Designing a minibinder for a Thermomonosporaceae Zn-ribbon protein

The target is a putative RNA-binding Zn-ribbon protein involved in translation (DUF1610 family), from Thermomonosporaceae.

Target sequence, possibly a single domain: MQKQATTTRCASCGRPLRAASSVAAGRGPKCRAKVARQAREAARTRYAHKPQLVAKAEELLEAGGIVLVRGRVCRTVGSRGDQYLSHPDACNCRAGLRTRPYLCHHRIAADIYTAALGLAA

Starting binder: SVDREVIRLAERILGSDRLIRRMIRFLRRVVPRMSPRDREVAEKFLSWLILFAEVEEISFSDFLSMLSEEEKRILLEILRRFLREQ

The predicted pose of the binder on its target:
């Protein structure tokens, strides 16, 4: 009996995916790395006016303080250990509810993180 | 009261995935053109609503409790404007 991987192709290059982790991710490891690199570069350009927030977002990503919840919403860890819900366009951290600007490093981290997962529209 | 009226209008919107998505599009269109004070309120609500659209576990009542009375009046007018256009 022949066993074929007929369900999933890489969203970037179109090649068949065999490894379970690649099937779950929707991309092979090389394409995942390329998408992740592109996501970081795009964020540095998009948020070039706030480089300190980008740096903080990259620190959060490197520390592993972000996990996907649903859609492009992530759970992020604040500097004091609090957890927030964060989306590229939204965050419920305390700074965002009372003061300007509404852009925080949690939003930037969610933008990079979910884009690296191939979830950017 | 302002709280009661805001909640009444919000419940109409939040009970419908279609109205939630239309409200998000409406806010993204009008926020850049608002006065700084109105814009601040609209941005807070837009942020909450984007999260709510995905993870419905967050409470509108909790969100509302964080607004001042003046901010609640601004939110009420934003909700009225949206609903008039539907």
């Amino acid at each position: 009996m022949q066993k074929q991987a007929t369900t999933t192709r890489c969203a970037s290059c179109g090649r068949p995916l065999r490894a379970a982790s690649s099937v779950a991710a929707g991309r092979g490891p090389k394409c995942r790395a390329k998408v992740a690199r592109q996501a970081r570069e795009a964020a540095r350009t998009r948020y070039a006016h706030k480089p300190q927030l980008v740096a903080k977002a990259e620190e959060l990503l490197e520390a592993g303080g972000i996990v996907l919840v649903r859609g492009r919403v992530c759970r992020t860890v604040g500097s004091r250990g609090d957890q927030y819900l964060s989306h590229p366009d939204a965050c419920n951290c305390r700074a965002g509810l009372r003061t300007r600007p509404y852009l925080c490093h949690h939003r930037i981290a969610a933008d990079i993180y979910t884009a690296a997962l191939g979830l950017a529209a | 009261s302002v709280d009661r009226e805001v909640i009444r209008l919000a419940e109409r919107i939040l009970g419908s995935d279609r109205l939630i998505r239309r409200m998000i599009r409406f806010l993204r269109r009008v926020v850049p053109r608002m006065s700084p004070r109105d814009r601040e309120v609209a941005e807070k609500f837009l942020s909450w609503l984007i999260l709510f659209a995905e993870v419905e576990e967050i409470s509108f009542s909790d969100f509302l409790s964080m607004l001042s009375e003046e901010e609640k009046r601004i939110l009420l007018e934003i909700l009225r404007r949206f609903l008039r256009e539907q």

All structures and binding effects here are computed; none has been measured.

Trial 1. Problem: The binder's third helix takes alanine in place of Glu43, asparagine in place of Lys44, valine in place of Leu51 and aspartate in place of Glu54. Glu43 touches target Tyr102, Lys44 touches Leu97, Glu54 touches Val73, and Leu51 nestles among Val73, Leu85, Ala90, Cys91 and Asn92. Worth it? Solution: Probably not; binding is predicted to fall. No reliable pose emerges, perhaps because all four side chains shorten.

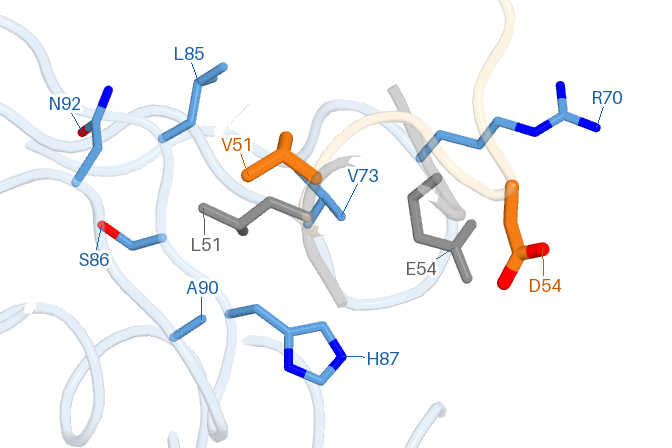
Leu51Val and Glu54Asp near target Val73 and Leu85, with old side chains gray, new ones orange and target residues blue. Only one of the repeated predictions is pictured each time, with dashes for its possible hydrogen bonds; the description keeps to bonds found in a majority of the models.

Trial 2. Problem: Does alanine in place of both binder Lys44, beside target Leu97, and Leu51, in the Val73/Leu85 patch, leave binding intact? Solution: No, predicted binding is impaired, and the pose is uncertain. Alanine may be too small to cover that largely hydrophobic patch.

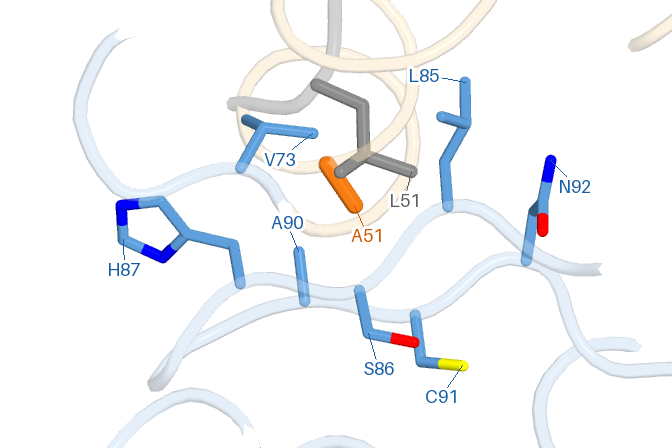
Leu51Ala, laid onto the earlier pose, near target Val73, Leu85 and Ala90.

Trial 3. Problem: Binder Ser47 touches target Ala90 and hydrogen-bonds to the Cys91 backbone; Val31 has no steady target contact. How do histidine in place of Ser47 and isoleucine in place of Val31 look? Solution: Promising: predicted binding improves, and both swaps enter the running best. His47 keeps serine's contacts and reaches Tyr102, while Ile31 stays out of contact. The ring plausibly adds packing, though neither swap is isolated.

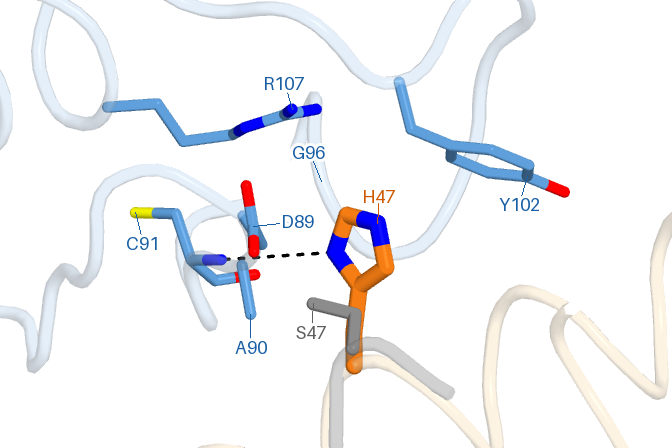
Ser47His near target Ala90, Cys91 and Tyr102.

Trial 4. Problem: Binder Arg39 lies against target Arg100, Glu40 grazes Arg100 and Tyr102, and Leu67 and Glu70 lack steady contacts. Alanine in place of Arg39, asparagine in place of Glu40, phenylalanine in place of Leu67 and arginine in place of Glu70 would impair recognition. True? Solution: Not true; predicted recognition improves, and all four are kept. Ala39 still touches Arg100, Asn40 grazes Leu97, and the others remain out of contact. Removing repulsion between two arginines may contribute.

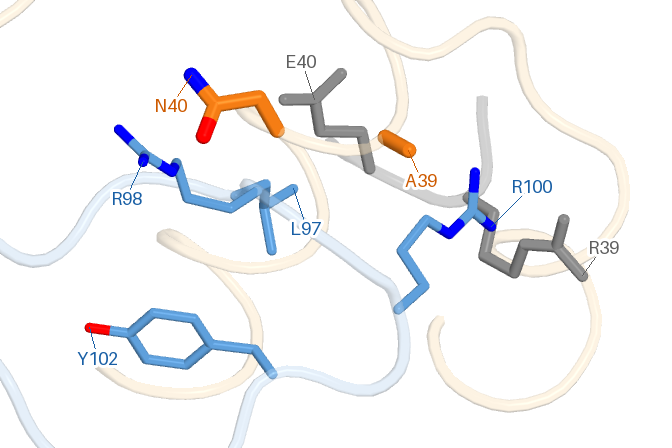
Glu40Asn and Arg39Ala near target Leu97, Arg100 and Tyr102.

Trial 5. Problem: What is the impact of aspartate alone in place of binder Glu54, which rests on target Val73? Solution: Strongly negative, the model predicts, with no dependable pose. The charge is unchanged, so glutamate's extra carbon probably matters for reaching Val73.

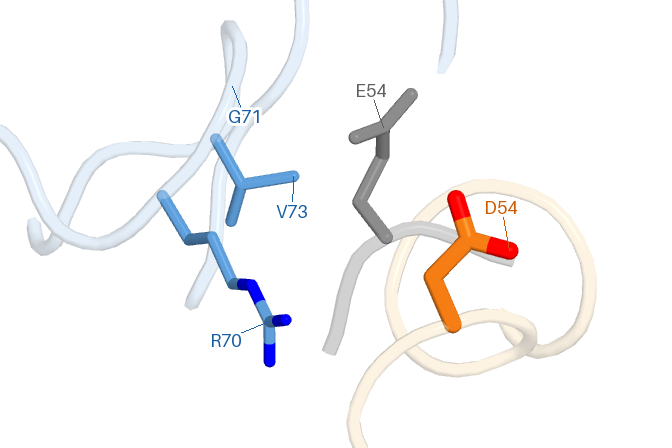
Glu54Asp, laid onto the earlier pose, near target Arg70 and Val73.

Trial 6. Problem: Binder Ile58, in a loop, only brushes target Leu85. Is valine in its place worthwhile? Solution: Probably not; a fall in binding is predicted. Valine also brushes Leu85, so the contacts leave this unexplained.

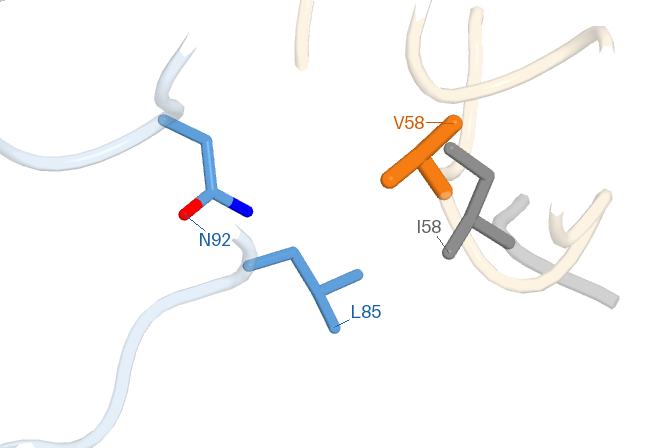
Ile58Val near target Leu85 and Asn92.

Trial 7. Problem: Does lysine in place of binder Glu43, which lies against target Tyr102, leave binding intact? Solution: No, predicted binding suffers badly, and the binder cannot be placed confidently. A positive charge may be unwelcome beside a loop bearing Arg100.

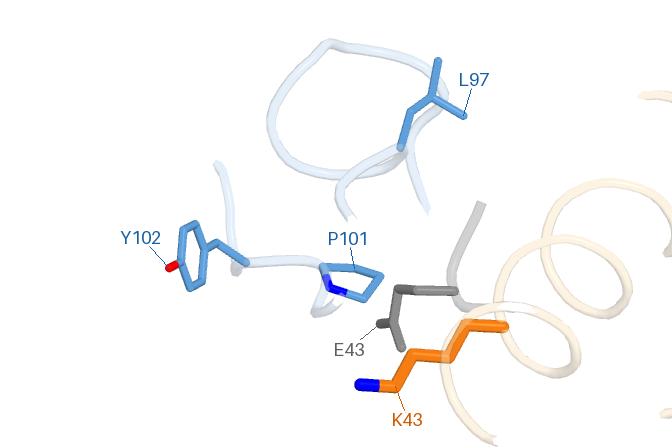
Glu43Lys near target Leu97, Pro101 and Tyr102.

Trial 8. Problem: Binder Arg28 forms a salt bridge with target Asp89, while Leu51, Glu54 and Val55 all touch Val73. How do leucine in place of both Arg28 and Val55, and arginine in place of both Leu51 and Glu54, look? Solution: Very poor; modelled binding deteriorates sharply, leaving no trustworthy pose. Losing the salt bridge and putting positive charges on a hydrophobic patch could both contribute.

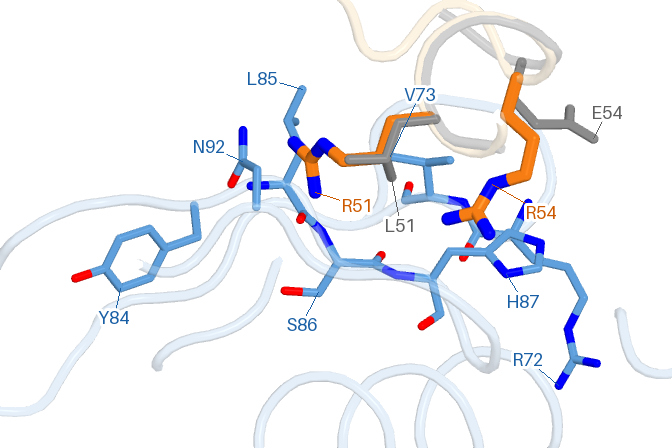
Leu51Arg and Glu54Arg, laid onto the earlier pose, near target Arg72, Val73 and Leu85.

Trial 9. Problem: Glutamine in place of binder Leu79, a fifth-helix residue without steady target contact, would impair recognition. True? Solution: True, predicted recognition weakens. Gln79 stays off the target, although Leu51 gains contact with target Ser86. The contacts do not explain the loss; a polar residue might loosen the binder's own packing.

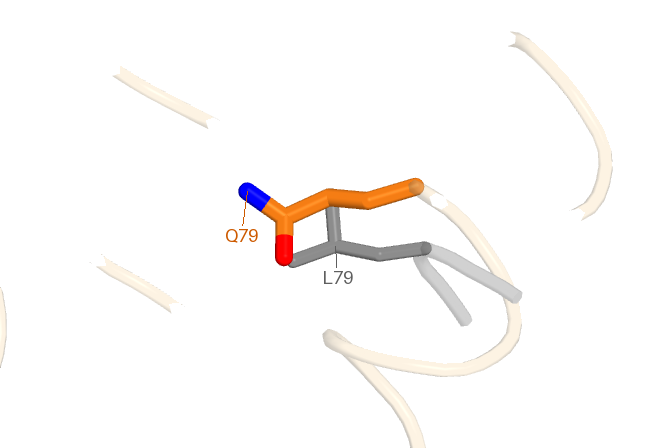
Leu79Gln, with no target residue close enough to draw.

Trial 10. Problem: Binder Glu43 touches target Tyr102; Phe26 and, by now, Lys44 lack steady contacts. What is the impact of tryptophan in place of Phe26, threonine in place of Glu43 and alanine in place of Lys44? Solution: Positive, by prediction, and all three join the running best. Thr43 still meets Tyr102, Ala44 skims Leu97, and Trp26 stays out of contact. No swap can be credited alone, but tolerance of Ala44 suggests that losing Leu51 caused the drop in trial 2.

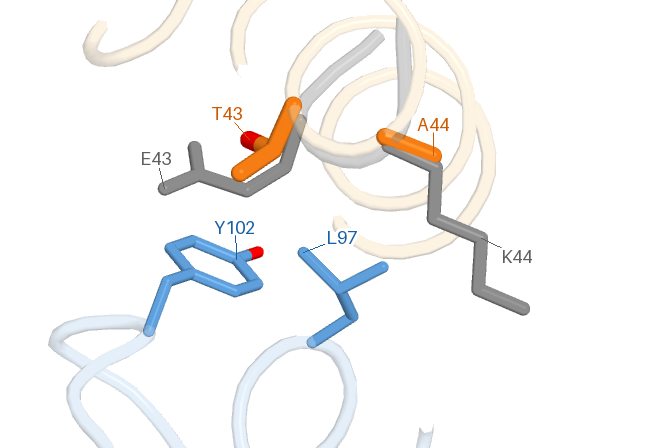
Glu43Thr and Lys44Ala near target Leu97 and Tyr102.

Trial 11. Problem: Binder Arg28 pairs with target Asp89, Asn40 now hydrogen-bonds to Tyr102, and Thr43 rests against that tyrosine. Are asparagine in place of Arg28, serine in place of Asn40 and valine in place of Thr43 worth it? Solution: Probably not; a large fall in binding is predicted, with no settled pose. Asparagine cannot form the salt bridge, serine may fall short of Tyr102, and valine lacks threonine's hydroxyl; any could matter.

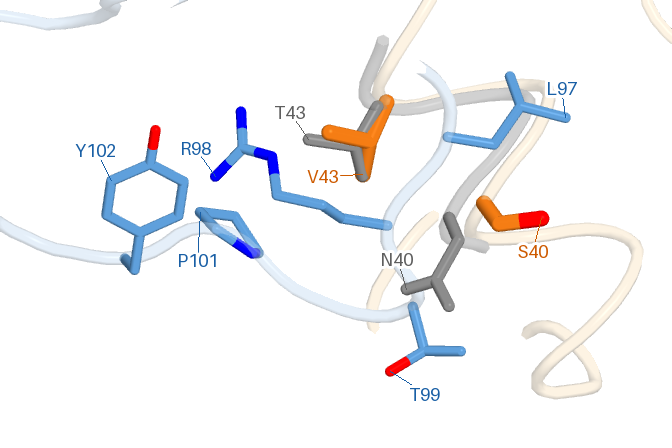
Asn40Ser and Thr43Val near target Arg98 and Tyr102.

Trial 12. Problem: Binder Pro36 grazes target Arg100, Ile50 sits against His87 and Ala90, and Ile58 brushes Leu85. Do asparagine in place of Pro36, leucine in place of Ile50 and valine in place of Ile58 leave binding intact? Solution: No, predicted binding is severely impaired, and the pose is unreliable. Val58 alone cost less, suggesting that leucine's different branching or the lost proline adds harm.

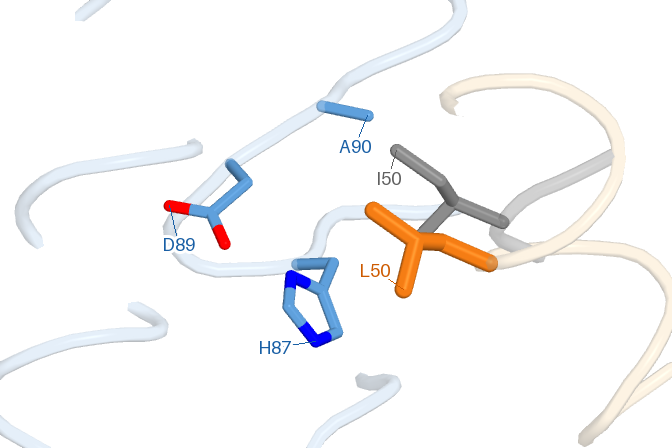
Ile50Leu near target His87, Asp89 and Ala90.

Trial 13. Problem: How does arginine in place of binder Asp17, a second-helix residue with no steady target contact, look for binding? Solution: Promising: computed binding improves, and the swap is kept. Arg17 makes no steady contact either, so the interface offers no explanation.

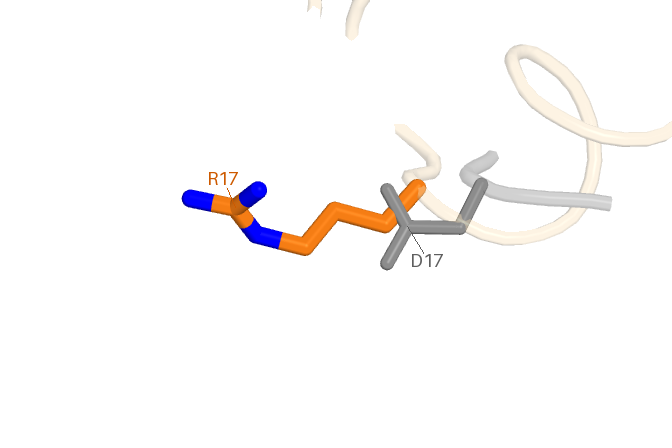
Asp17Arg, with no target residue close enough to draw.

Trial 14. Problem: Threonine in place of binder Leu14, in the first helix and without steady target contact, would impair recognition. True? Solution: Not true; recognition is expected to improve, and this becomes the running best. Thr14 stays off the target, but His47 regains a lapsed hydrogen bond to the Cys91 backbone and touches Gly96, while Ile50 meets Asp89 again. The binder may seat itself differently.

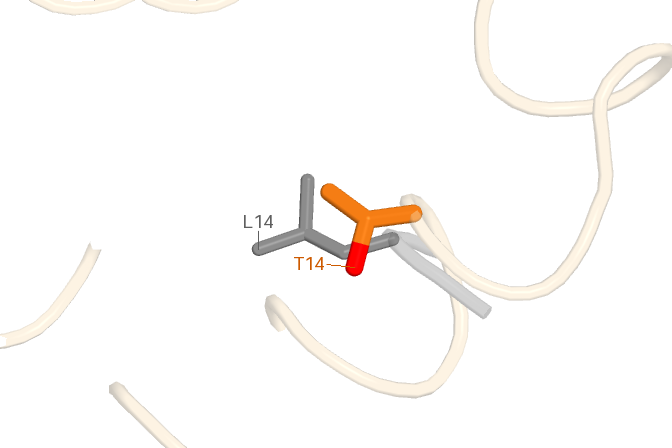
Leu14Thr, with no target residue close enough to draw.

Trial 15. Problem: What is the impact of phenylalanine in place of binder Met66, which leans on target Leu97 from the fourth helix? Solution: Negative, according to the prediction. Phe66 loses Leu97 and only skims Arg98; flexible methionine probably fits better than a rigid ring.

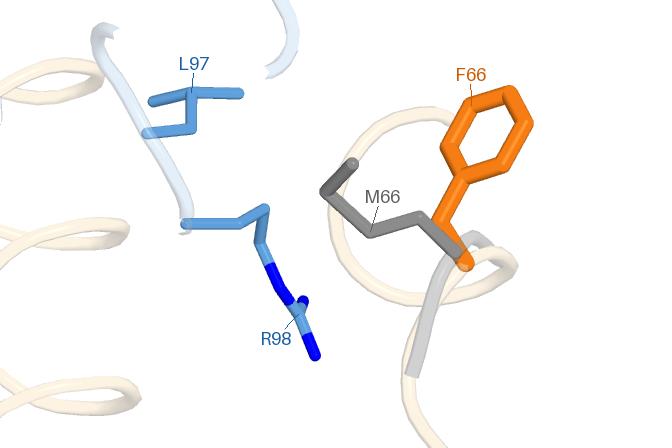
Met66Phe near target Leu97 and Arg98.

Trial 16. Problem: Binder Arg28 pairs with target Asp89, and Leu51 fills the Val73/Leu85 patch. Are isoleucine in place of Arg28 and tyrosine in place of Leu51 worth it? Solution: Probably not; predicted binding falls steeply, and no convincing pose remains. The salt bridge is forfeited, and tyrosine may be too bulky.

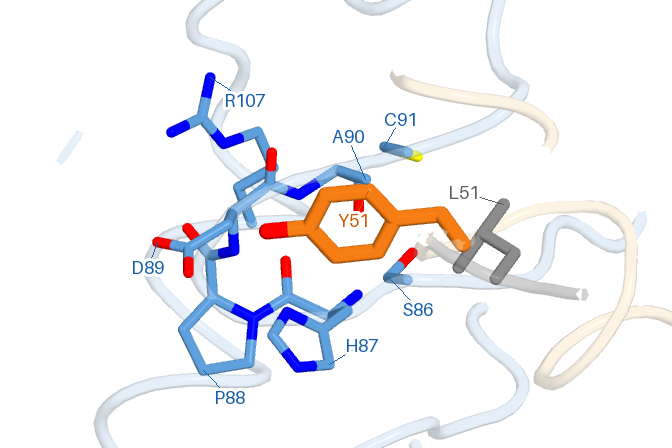
Leu51Tyr, laid onto the earlier pose, near target His87, Ala90 and Cys91.

The best design comes from trial 14 and carries the swaps from trials 3, 4, 10, 13 and 14. It is predicted to bind far better than the start, with a confidently modelled interface.

Final binder: SVDREVIRLAERITGSRRLIRRMIRWLRRVIPRMSPRDANVATAFLHWLILFAEVEEISFSDFLSMFSEREKRILLEILRRFLREQ

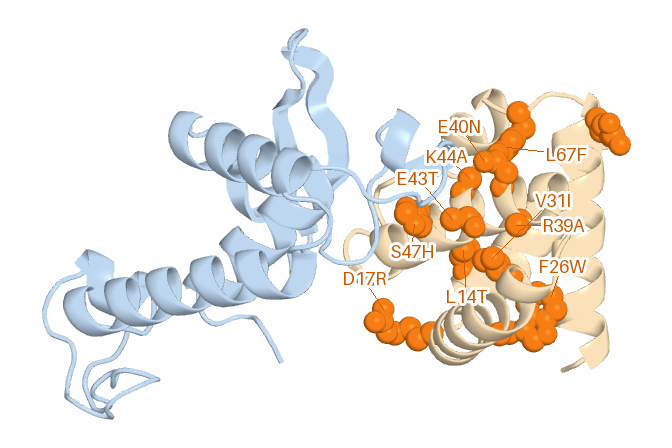
The final complex, with the target pale blue, the binder pale orange and changed side chains as orange spheres.

The predictions favor an interface carried by the binder's third helix: leucine at 51 on the target's Val73/Leu85 patch, isoleucine at 50 against His87 and Ala90, and full-length glutamate at 54 on Val73 beside binder Val55. Histidine at 47 hydrogen-bonds to the target's Cys91 and Gly96 backbones, and arginine at 28 pairs with Asp89. Every variant replacing Arg28 or Leu51 fares worse, though neither is swapped alone.

Around the target's Leu97 to Tyr102 stretch, the predictions favor small, uncharged residues at 39, 40, 43 and 44, with Asn40 hydrogen-bonding to Arg98 and Tyr102. Binder Met66 covers Leu97, while Phe67 packs against Arg98 and Glu71 forms a salt bridge with it. The swaps they argue against most clearly are lysine at 43, aspartate at 54, valine at 58, phenylalanine at 66 and glutamine at 79.